The target is a thioredoxin family protein from Pseudomonadota, possibly a single domain of it: MMSVQAINQQQFTELQTLKQGVQLYRFWAPWCPPCRAMGPIYEQVAEMLGTKALFGEVNVDEEPTLSAAHAIRSIPTLVIYKDGSEVKRFSGLMNAKDLQALTEQYL

The starting binder is a nanobody: EVQLVESGGGLVQAGGSLGLSCSASGLPFIYATMGWYRQAPGKQREFVARINGFGSTNYADTVKGRFTISRDNAKNTVYLQMNSLKPEDTAVYYCSSKLFNRPEYWGQGTLVTVSS

Predicted complex (target, then binder):
């Protein structure tokens, strides 16, 4: 069962009105080798923590406006929101242990 | 795993009221659209009410004005307040959840019987 949710611009806008909880957004593309390497890692952590946070992903080719609004300059980039505000951003590959620990800081 | 557990069903006289609740676990509840469906004997399951994570609600025409769906995100619980009950409201009531790309999940149901 997939724990990671593909997020489009409309869904992101709706989630922003909630102003509650922890959401992660991974900006990625299929042509990006480190993004592909991060995929299983992100899914693993999403399976462990997905009852406590939303694990979303944004394909930058399909969602250029959402990517531009976040000033995405490289991929993969992880953006964490808490209670409606961006609280953390990380670019590059991260292992499962570090991603889990980072996410737990905001739970 | 996602679990949805309904409670509050029972026997009630026509014109009466009954409150149902559904406790959810195994999902990030605040992002899920929660719903109530019902199935009378020999009939297909039908939509009753739904509420998204933002509080927006939608009701079947047959229950508008009589039923109210609500949610308590702190308790991971969705409620269905049923007023002015009619015998045709007799059914097994099922809680549902839908989160973006995930399949819809269902509870085991709770029986509501409305006697005339």
């Amino acid at each position: 069962m997939m724990s990671v949710q593909a997020i489009n611009q409309q869904q992101f806008t709706e989630l922003q009105t909630l102003k509650q909880g922890v959401q992660l957004y991974r900006f990625w593309a299929p042509w990006c080798p480190p993004c592909r390497a991060m995929g299983p890692i992100y899914e693993q952590v999403a399976e462990m923590l997905g009852t406590k946070a939303l694990f979303g992903e944004v394909n930058v080719d399909e969602e250029p406006t959402l990517s531009a609004a976040h000033a995405i300059r490289s991929i993969p980039t992880l953006v964490i929101y808490k209670d409606g505000s961006e609280v953390k951003r990380f670019s590059g590959l991260m292992n499962a242990k570090d991603l889990q620990a980072l996410t737990e800081q905001y739970l | 795993e996602v679990q949805l557990v309904e409670s509050g069903g029972g026997l009630v006289q026509a014109g009466g009221s009954l409150g149902l609740s559904c406790s959810a676990s195994g999902l990030p509840f605040i992002y899920a659209t929660m719903g109530w469906y019902r199935q009378a004997p020999g009939k297909q399951r039908e939509f009753v009410a739904r509420i998204n994570g933002f509080g927006s609600t939608n009701y079947a025409d047959t229950v508008k004005g009589r039923f109210t769906i609500s949610r308590d995100n702190a308790k991971n619980t969705v409620y269905l307040q049923m007023n002015s009950l009619k015998p045709e409201d007799t059914a097994v009531y099922y809680c549902s959840s839908k989160l973006f790309n995930r399949p819809e999940y269902w509870g085991q149901g709770t029986l509501v019987t409305v006697s005339s």

The site combines a helical stretch from Gln11 to Leu18, strand residues Val22, Gln23 and Leu54, and nearby loops, including the N-terminus. Numbering runs sequentially along each chain, with no antibody scheme. All structures and outcomes come from computational prediction, not measurement. Substitutions are always in the binder, and the baseline is the best design so far.

The first mutant changes phenylalanine 54 to leucine in CDR2 and phenylalanine 100 to tyrosine in CDR3. The starting design has no reliable pose, so their old contacts are unknown. In our screen, the pair is predicted to strengthen binding, and it becomes the baseline. Binder Leu54 rests on target Thr17 and Leu18, and Tyr100 on target Ile7, Gln11 and Leu15. Both plausibly cover exposed hydrophobic surface, though their contributions cannot be separated.

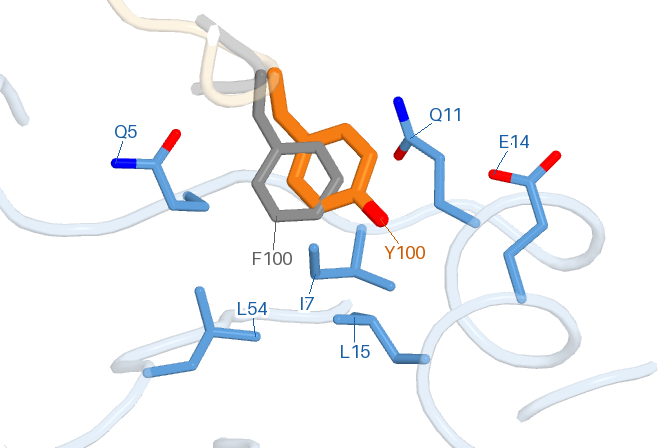
Phenylalanine 100 to tyrosine near target Ile7, Gln11 and Leu15, with the old side chain gray, the new one orange and target residues blue. These views use one predicted model apiece and draw its polar contacts as dashes; the text follows the consensus of the predictions, so the two can differ.

Next comes tyrosine 31 to isoleucine, in CDR1. The tyrosine lies against target Leu15, Leu18, Gln23 and Leu54, and hydrogen-bonds to Gln23 and the backbone of Gln20 and Val22. The prediction classes this mutant as strongly affinity-reducing. No dependable pose remains, probably because a short, branched side chain cannot fill the ring's place.

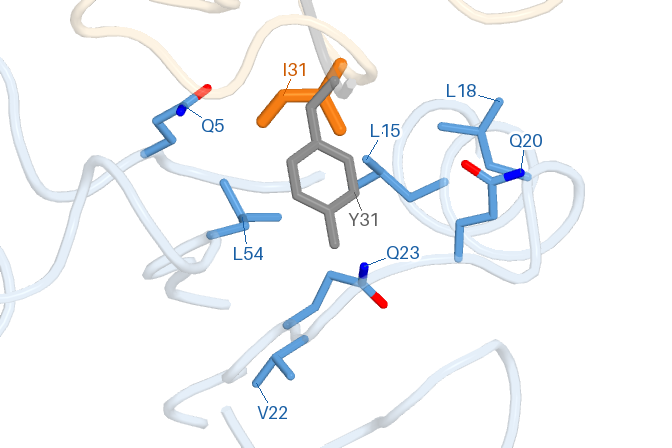
Tyrosine 31 to isoleucine near target Leu15, Leu18, Gln23 and Leu54.

Another mutant combines isoleucine 30 to alanine, tyrosine 31 to histidine and arginine 102 to leucine. Besides the Tyr31 contacts, Ile30 touches target Gln20, while Arg102 touches Gln5 and hydrogen-bonds to the Met2 backbone. Introduced together, these give a predicted affinity that is severely compromised. The binder has no reliable placement. Histidine may be too small and polar for this patch, but the other substitutions could share the blame.

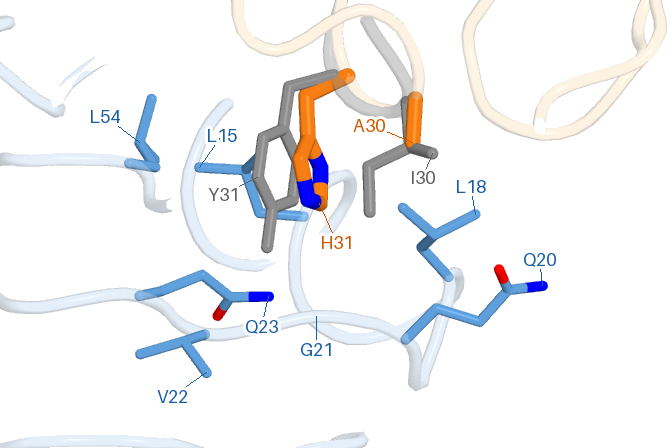
Tyrosine 31 to histidine and isoleucine 30 to alanine, laid onto the earlier pose near target Leu18, Gln20 and Gln23.

Now tyrosine 31 to histidine joins leucine 99 to aspartate and asparagine 101 to proline. Leu99 and Asn101 both touch target Gln5, and the Asn101 backbone hydrogen-bonds to it. Our calculations indicate that the set strongly disfavors complex formation. The pose becomes uncertain. Proline lacks a backbone NH and aspartate is costly to bury, so either could add to the loss of Tyr31.

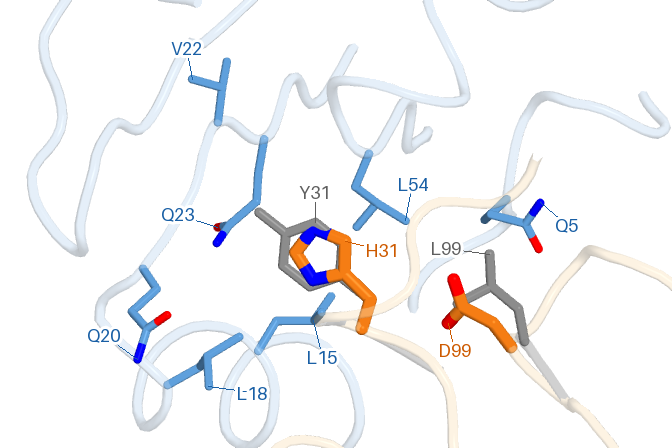
Tyrosine 31 to histidine and leucine 99 to aspartate, laid onto the earlier pose near target Gln5, Leu15 and Gln23.

Consider leucine 54 to isoleucine, tyrosine 100 to methionine and asparagine 101 to lysine. The old residues meet the target at Thr17 and Leu18, at Ile7, Gln11 and Leu15, and at Gln5, respectively. Against the baseline, predicted binding is far worse. No trustworthy pose emerges, perhaps because packing changes in two loops at once.

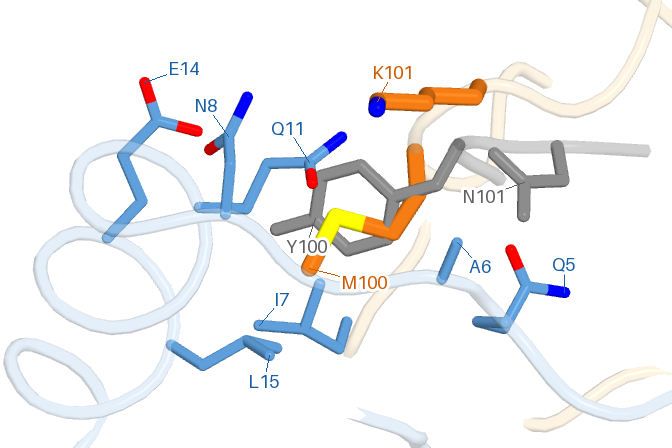
Tyrosine 100 to methionine and asparagine 101 to lysine near target Gln5, Ile7, Gln11 and Leu15.

The binder is next altered by glycine 53 to serine, leucine 54 to tyrosine and asparagine 101 to aspartate. Gly53 only grazes target Leu18, binder Leu54 covers Thr17 and Leu18, and Asn101 holds Gln5. The modelled grip loosens greatly. Without a settled pose, we can only suspect that the added polarity suits this surface poorly.

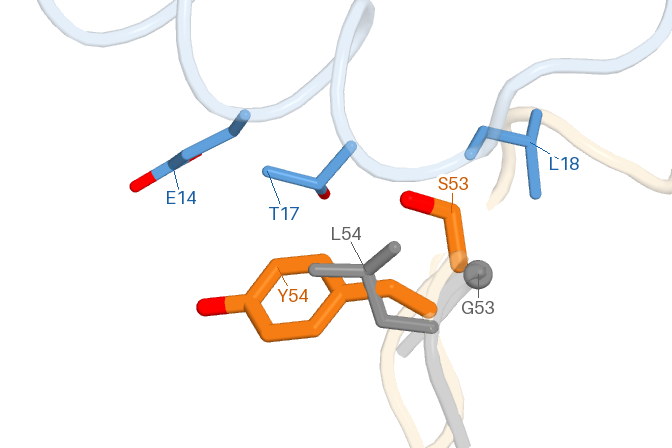
Leucine 54 to tyrosine and glycine 53 to serine near target Glu14, Thr17 and Leu18.

Leucine 99 to proline and tyrosine 100 to phenylalanine replace the residues against target Gln5 and against Ile7, Gln11 and Leu15. The screen predicts much weaker binding. The model cannot place this mutant with confidence. Proline may distort CDR3, and the missing hydroxyl may also matter.

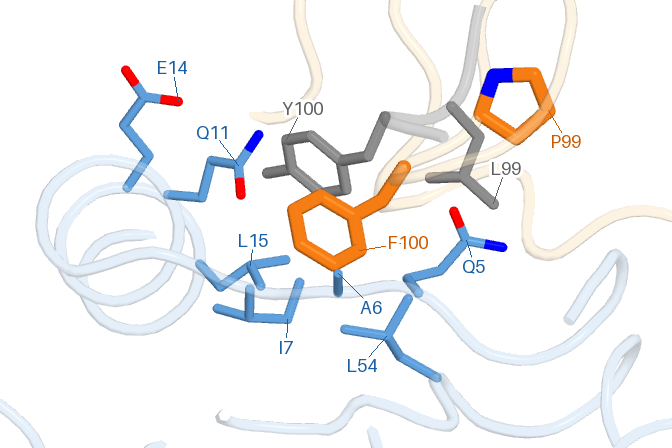
Tyrosine 100 to phenylalanine and leucine 99 to proline, laid onto the earlier pose near target Gln5, Gln11 and Leu15.

Take proline 28 to alanine, tyrosine 31 to glutamate and tyrosine 100 to asparagine. Pro28 touches target Thr51, and the tyrosines both lean on target Leu15. The computed classification is sharply affinity-reducing. No convincing pose survives, plausibly because smaller polar groups replace both rings on a hydrophobic surface.

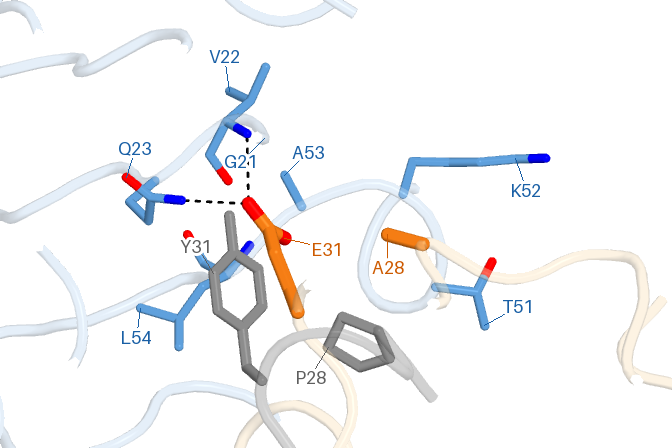
Tyrosine 31 to glutamate and proline 28 to alanine near target Gln23, Thr51 and Leu54.

Then come proline 28 to valine, tyrosine 31 to phenylalanine and glycine 53 to isoleucine. These replace the contact with target Thr51, the hydrogen-bonded ring beside Gln23, and the faint touch on Leu18. Together they give a greatly improved predicted affinity and become the baseline. Val28 spans target Thr51, Lys52 and Ala53. Phe31 gives up the hydrogen bonds but keeps the packing and adds Gly21, while Ile53 reaches Glu14 and Leu15. Elsewhere, binder Leu54 gains contact with Glu14, Tyr100 hydrogen-bonds to Glu14, and Asn101 to the Ala6 backbone. Broader packing probably seats the whole binder better, although no substitution can claim the credit alone.

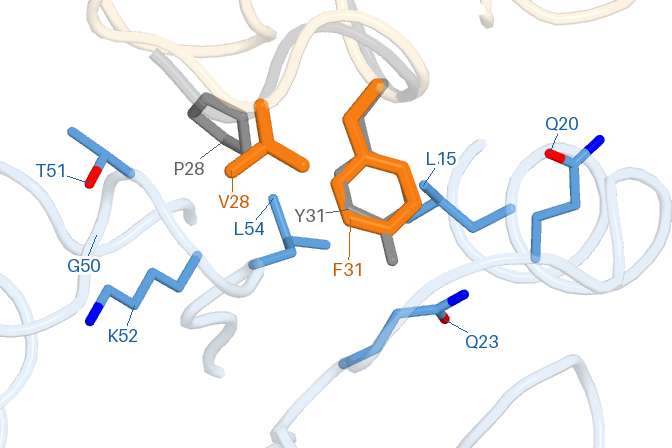
Tyrosine 31 to phenylalanine and proline 28 to valine near target Leu15, Gln23, Thr51 and Lys52.

Alanine 32 to asparagine changes a CDR1 residue with no lasting target contact. Our calculations indicate that it favors complex formation, and it is carried forward. Asn32 makes no steady contact either, though Tyr100 now also touches target Gln5. The effect may be indirect, through loop shape; the contacts do not settle it.

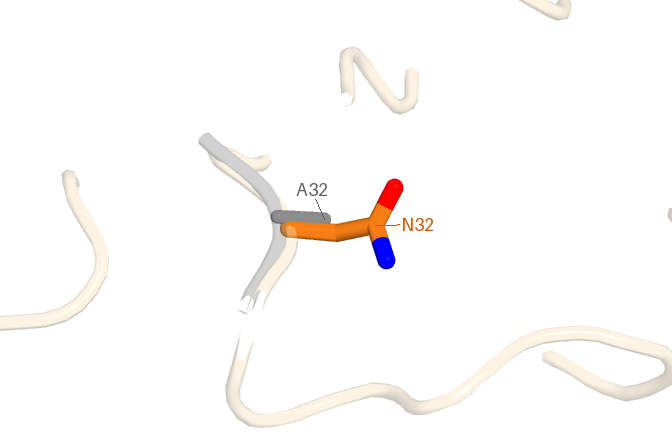
Alanine 32 to asparagine, with no target residue close enough to draw.

The next mutant carries phenylalanine 31 to valine, isoleucine 53 to tyrosine and asparagine 101 to phenylalanine. Phe31 and Ile53 share target Leu15, and Asn101 hydrogen-bonds to Gln5 and Ala6. Relative to the baseline, computed binding is much worse. The pose is no longer reliable. Valine likely underfills the ring's space, as isoleucine seemed to, and the new aromatics may crowd their neighbors.

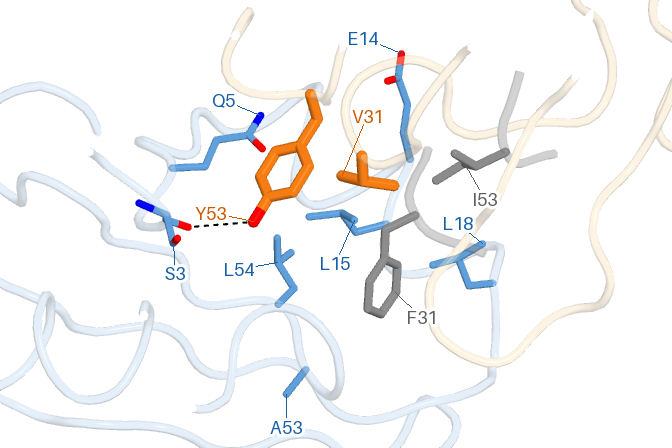
Phenylalanine 31 to valine and isoleucine 53 to tyrosine near target Glu14, Leu15 and Leu18.

Isoleucine 53 to histidine alone alters the side chain on target Glu14 and Leu15. The predicted grip is greatly loosened. His53 touches Glu14 and hydrogen-bonds to its backbone, but leaves Leu15. Binder Leu54 also loses Glu14, and the bonds from Tyr100 to Glu14 and Asn101 to Ala6 disappear. The new hydrogen bond apparently cannot replace hydrophobic packing that supports the surrounding interface.

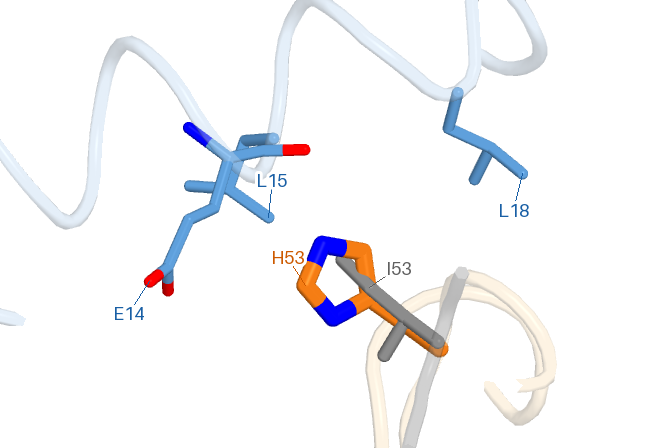
Isoleucine 53 to histidine near target Glu14, Leu15 and Leu18.

Phenylalanine 31 to tyrosine, leucine 54 to phenylalanine and tyrosine 100 to phenylalanine restore starting residues. The outgoing side chains surround target Glu14, Leu15 and Leu18, with Tyr100 hydrogen-bonded to Glu14. In the screen, this is predicted to weaken binding greatly. Tyr31 regains its hydrogen bonds but loses target Gly21, and Phe54 keeps the leucine's partners. Phe100 loses Gln5 and the Glu14 bond, Ile53 leaves Leu15, and the Asn101 backbone bond to Gln5 goes. These scattered losses seem to outweigh the recovered bonds.

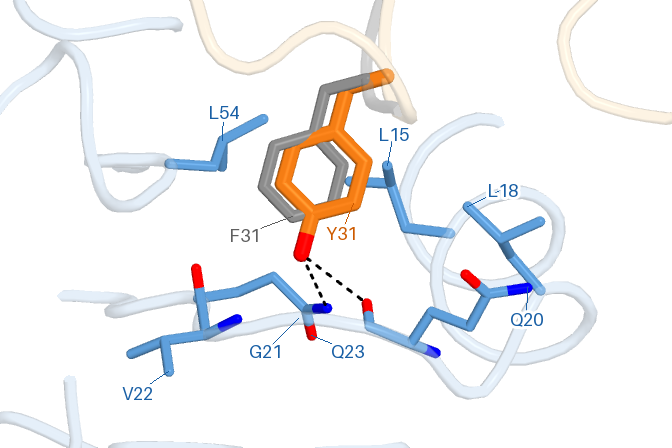
Phenylalanine 31 to tyrosine near target Gln20, Gly21, Val22 and Gln23.

Within CDR3, we have leucine 99 to tyrosine, tyrosine 100 to leucine and arginine 102 to lysine. Leu99 touches target Gln5 and Leu54, Tyr100 spans Gln5 to Leu15, and Arg102 touches Met1. The predicted class is roughly affinity-neutral, and the baseline stays. Tyr99 keeps the same partners, Leu100 meets target Gln5, Gln11 and Leu54, and Lys102 moves to Gln5. A new hydrogen bond from Asn101 to Gln11 may help offset the lost one to Glu14.

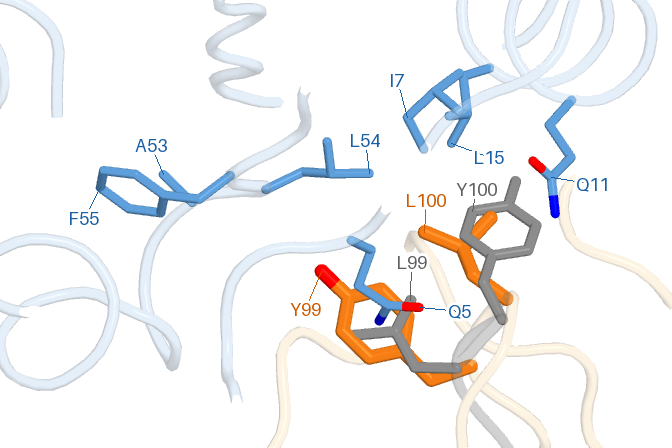
Tyrosine 100 to leucine and leucine 99 to tyrosine near target Gln5, Gln11 and Leu54.

Tyrosine 100 to tryptophan enlarges the ring that lies on target Gln5, Ile7, Gln11 and Leu15 and bonds to Glu14. The modelled affinity is compromised. Trp100 keeps the packing partners but loses the Glu14 bond, and Asn101 loses its bond to Ala6. The bulkier ring may nudge the loop out of position.

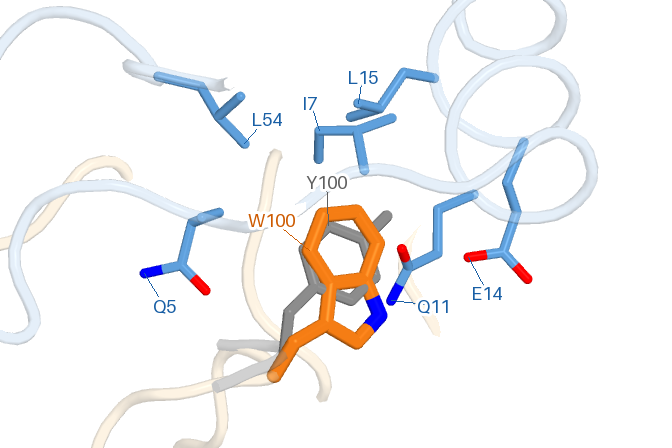
Tyrosine 100 to tryptophan near target Ile7, Gln11, Glu14 and Leu15.

Asparagine 52 to aspartate changes a CDR2 residue that just brushes target Glu14. Our calculations indicate that it is about neutral toward complex formation, so the baseline stands. Asp52 puts like charges close together, but this peripheral spot may be exposed enough for water to soften the repulsion.

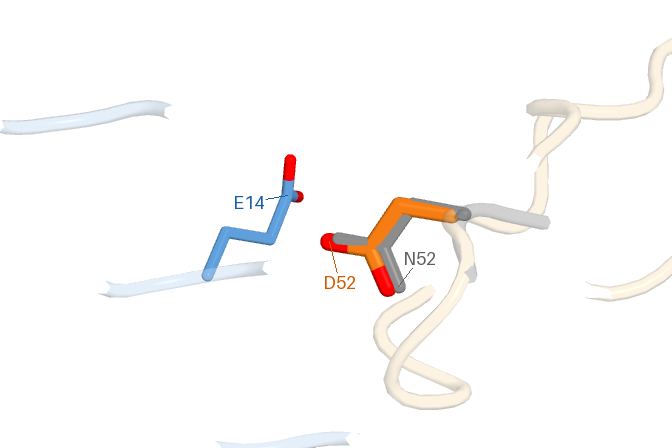
Asparagine 52 to aspartate beside target Glu14.

The best design carries Val28, Phe31, Asn32, Ile53, Leu54 and Tyr100. It has a confidently modelled interface and is predicted to bind far better than the start: EVQLVESGGGLVQAGGSLGLSCSASGLVFIFNTMGWYRQAPGKQREFVARINILGSTNYADTVKGRFTISRDNAKNTVYLQMNSLKPEDTAVYYCSSKLYNRPEYWGQGTLVTVSS

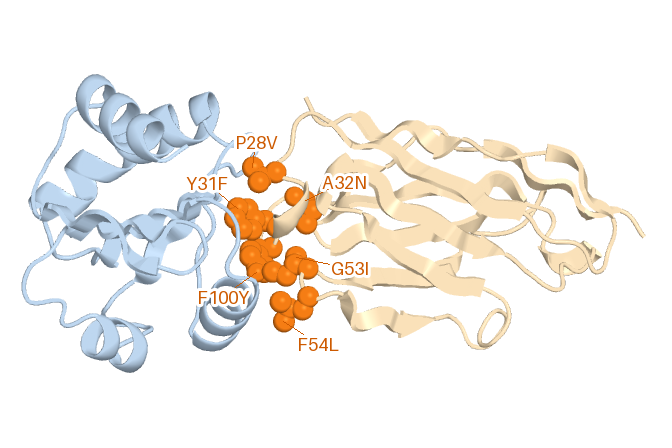
The final complex, with the target pale blue, the binder pale orange and side chains that differ from the start as orange spheres.

For this target, the predictions favor hydrophobic coverage around its Leu15 and Leu18. Binder position 31 does best with a six-membered aromatic ring, with phenylalanine in the best combination, and 53 with isoleucine reaching Leu15. Leucine at binder 54 covers the helix, while valine at 28 lies along the target's loop from Thr51 to Ala53. In CDR3, the predictions favor Tyr100 bonding to target Glu14 and Asn101 holding Gln5 and Ala6, although leucine at 100 is tolerated alongside Tyr99 and Lys102. Asn32 appears to help indirectly. They argue against smaller side chains at 31, histidine at 53, tryptophan at 100 and, less certainly, proline at 99 or 101. Extra hydrogen bonds do not appear worth a loss of packing.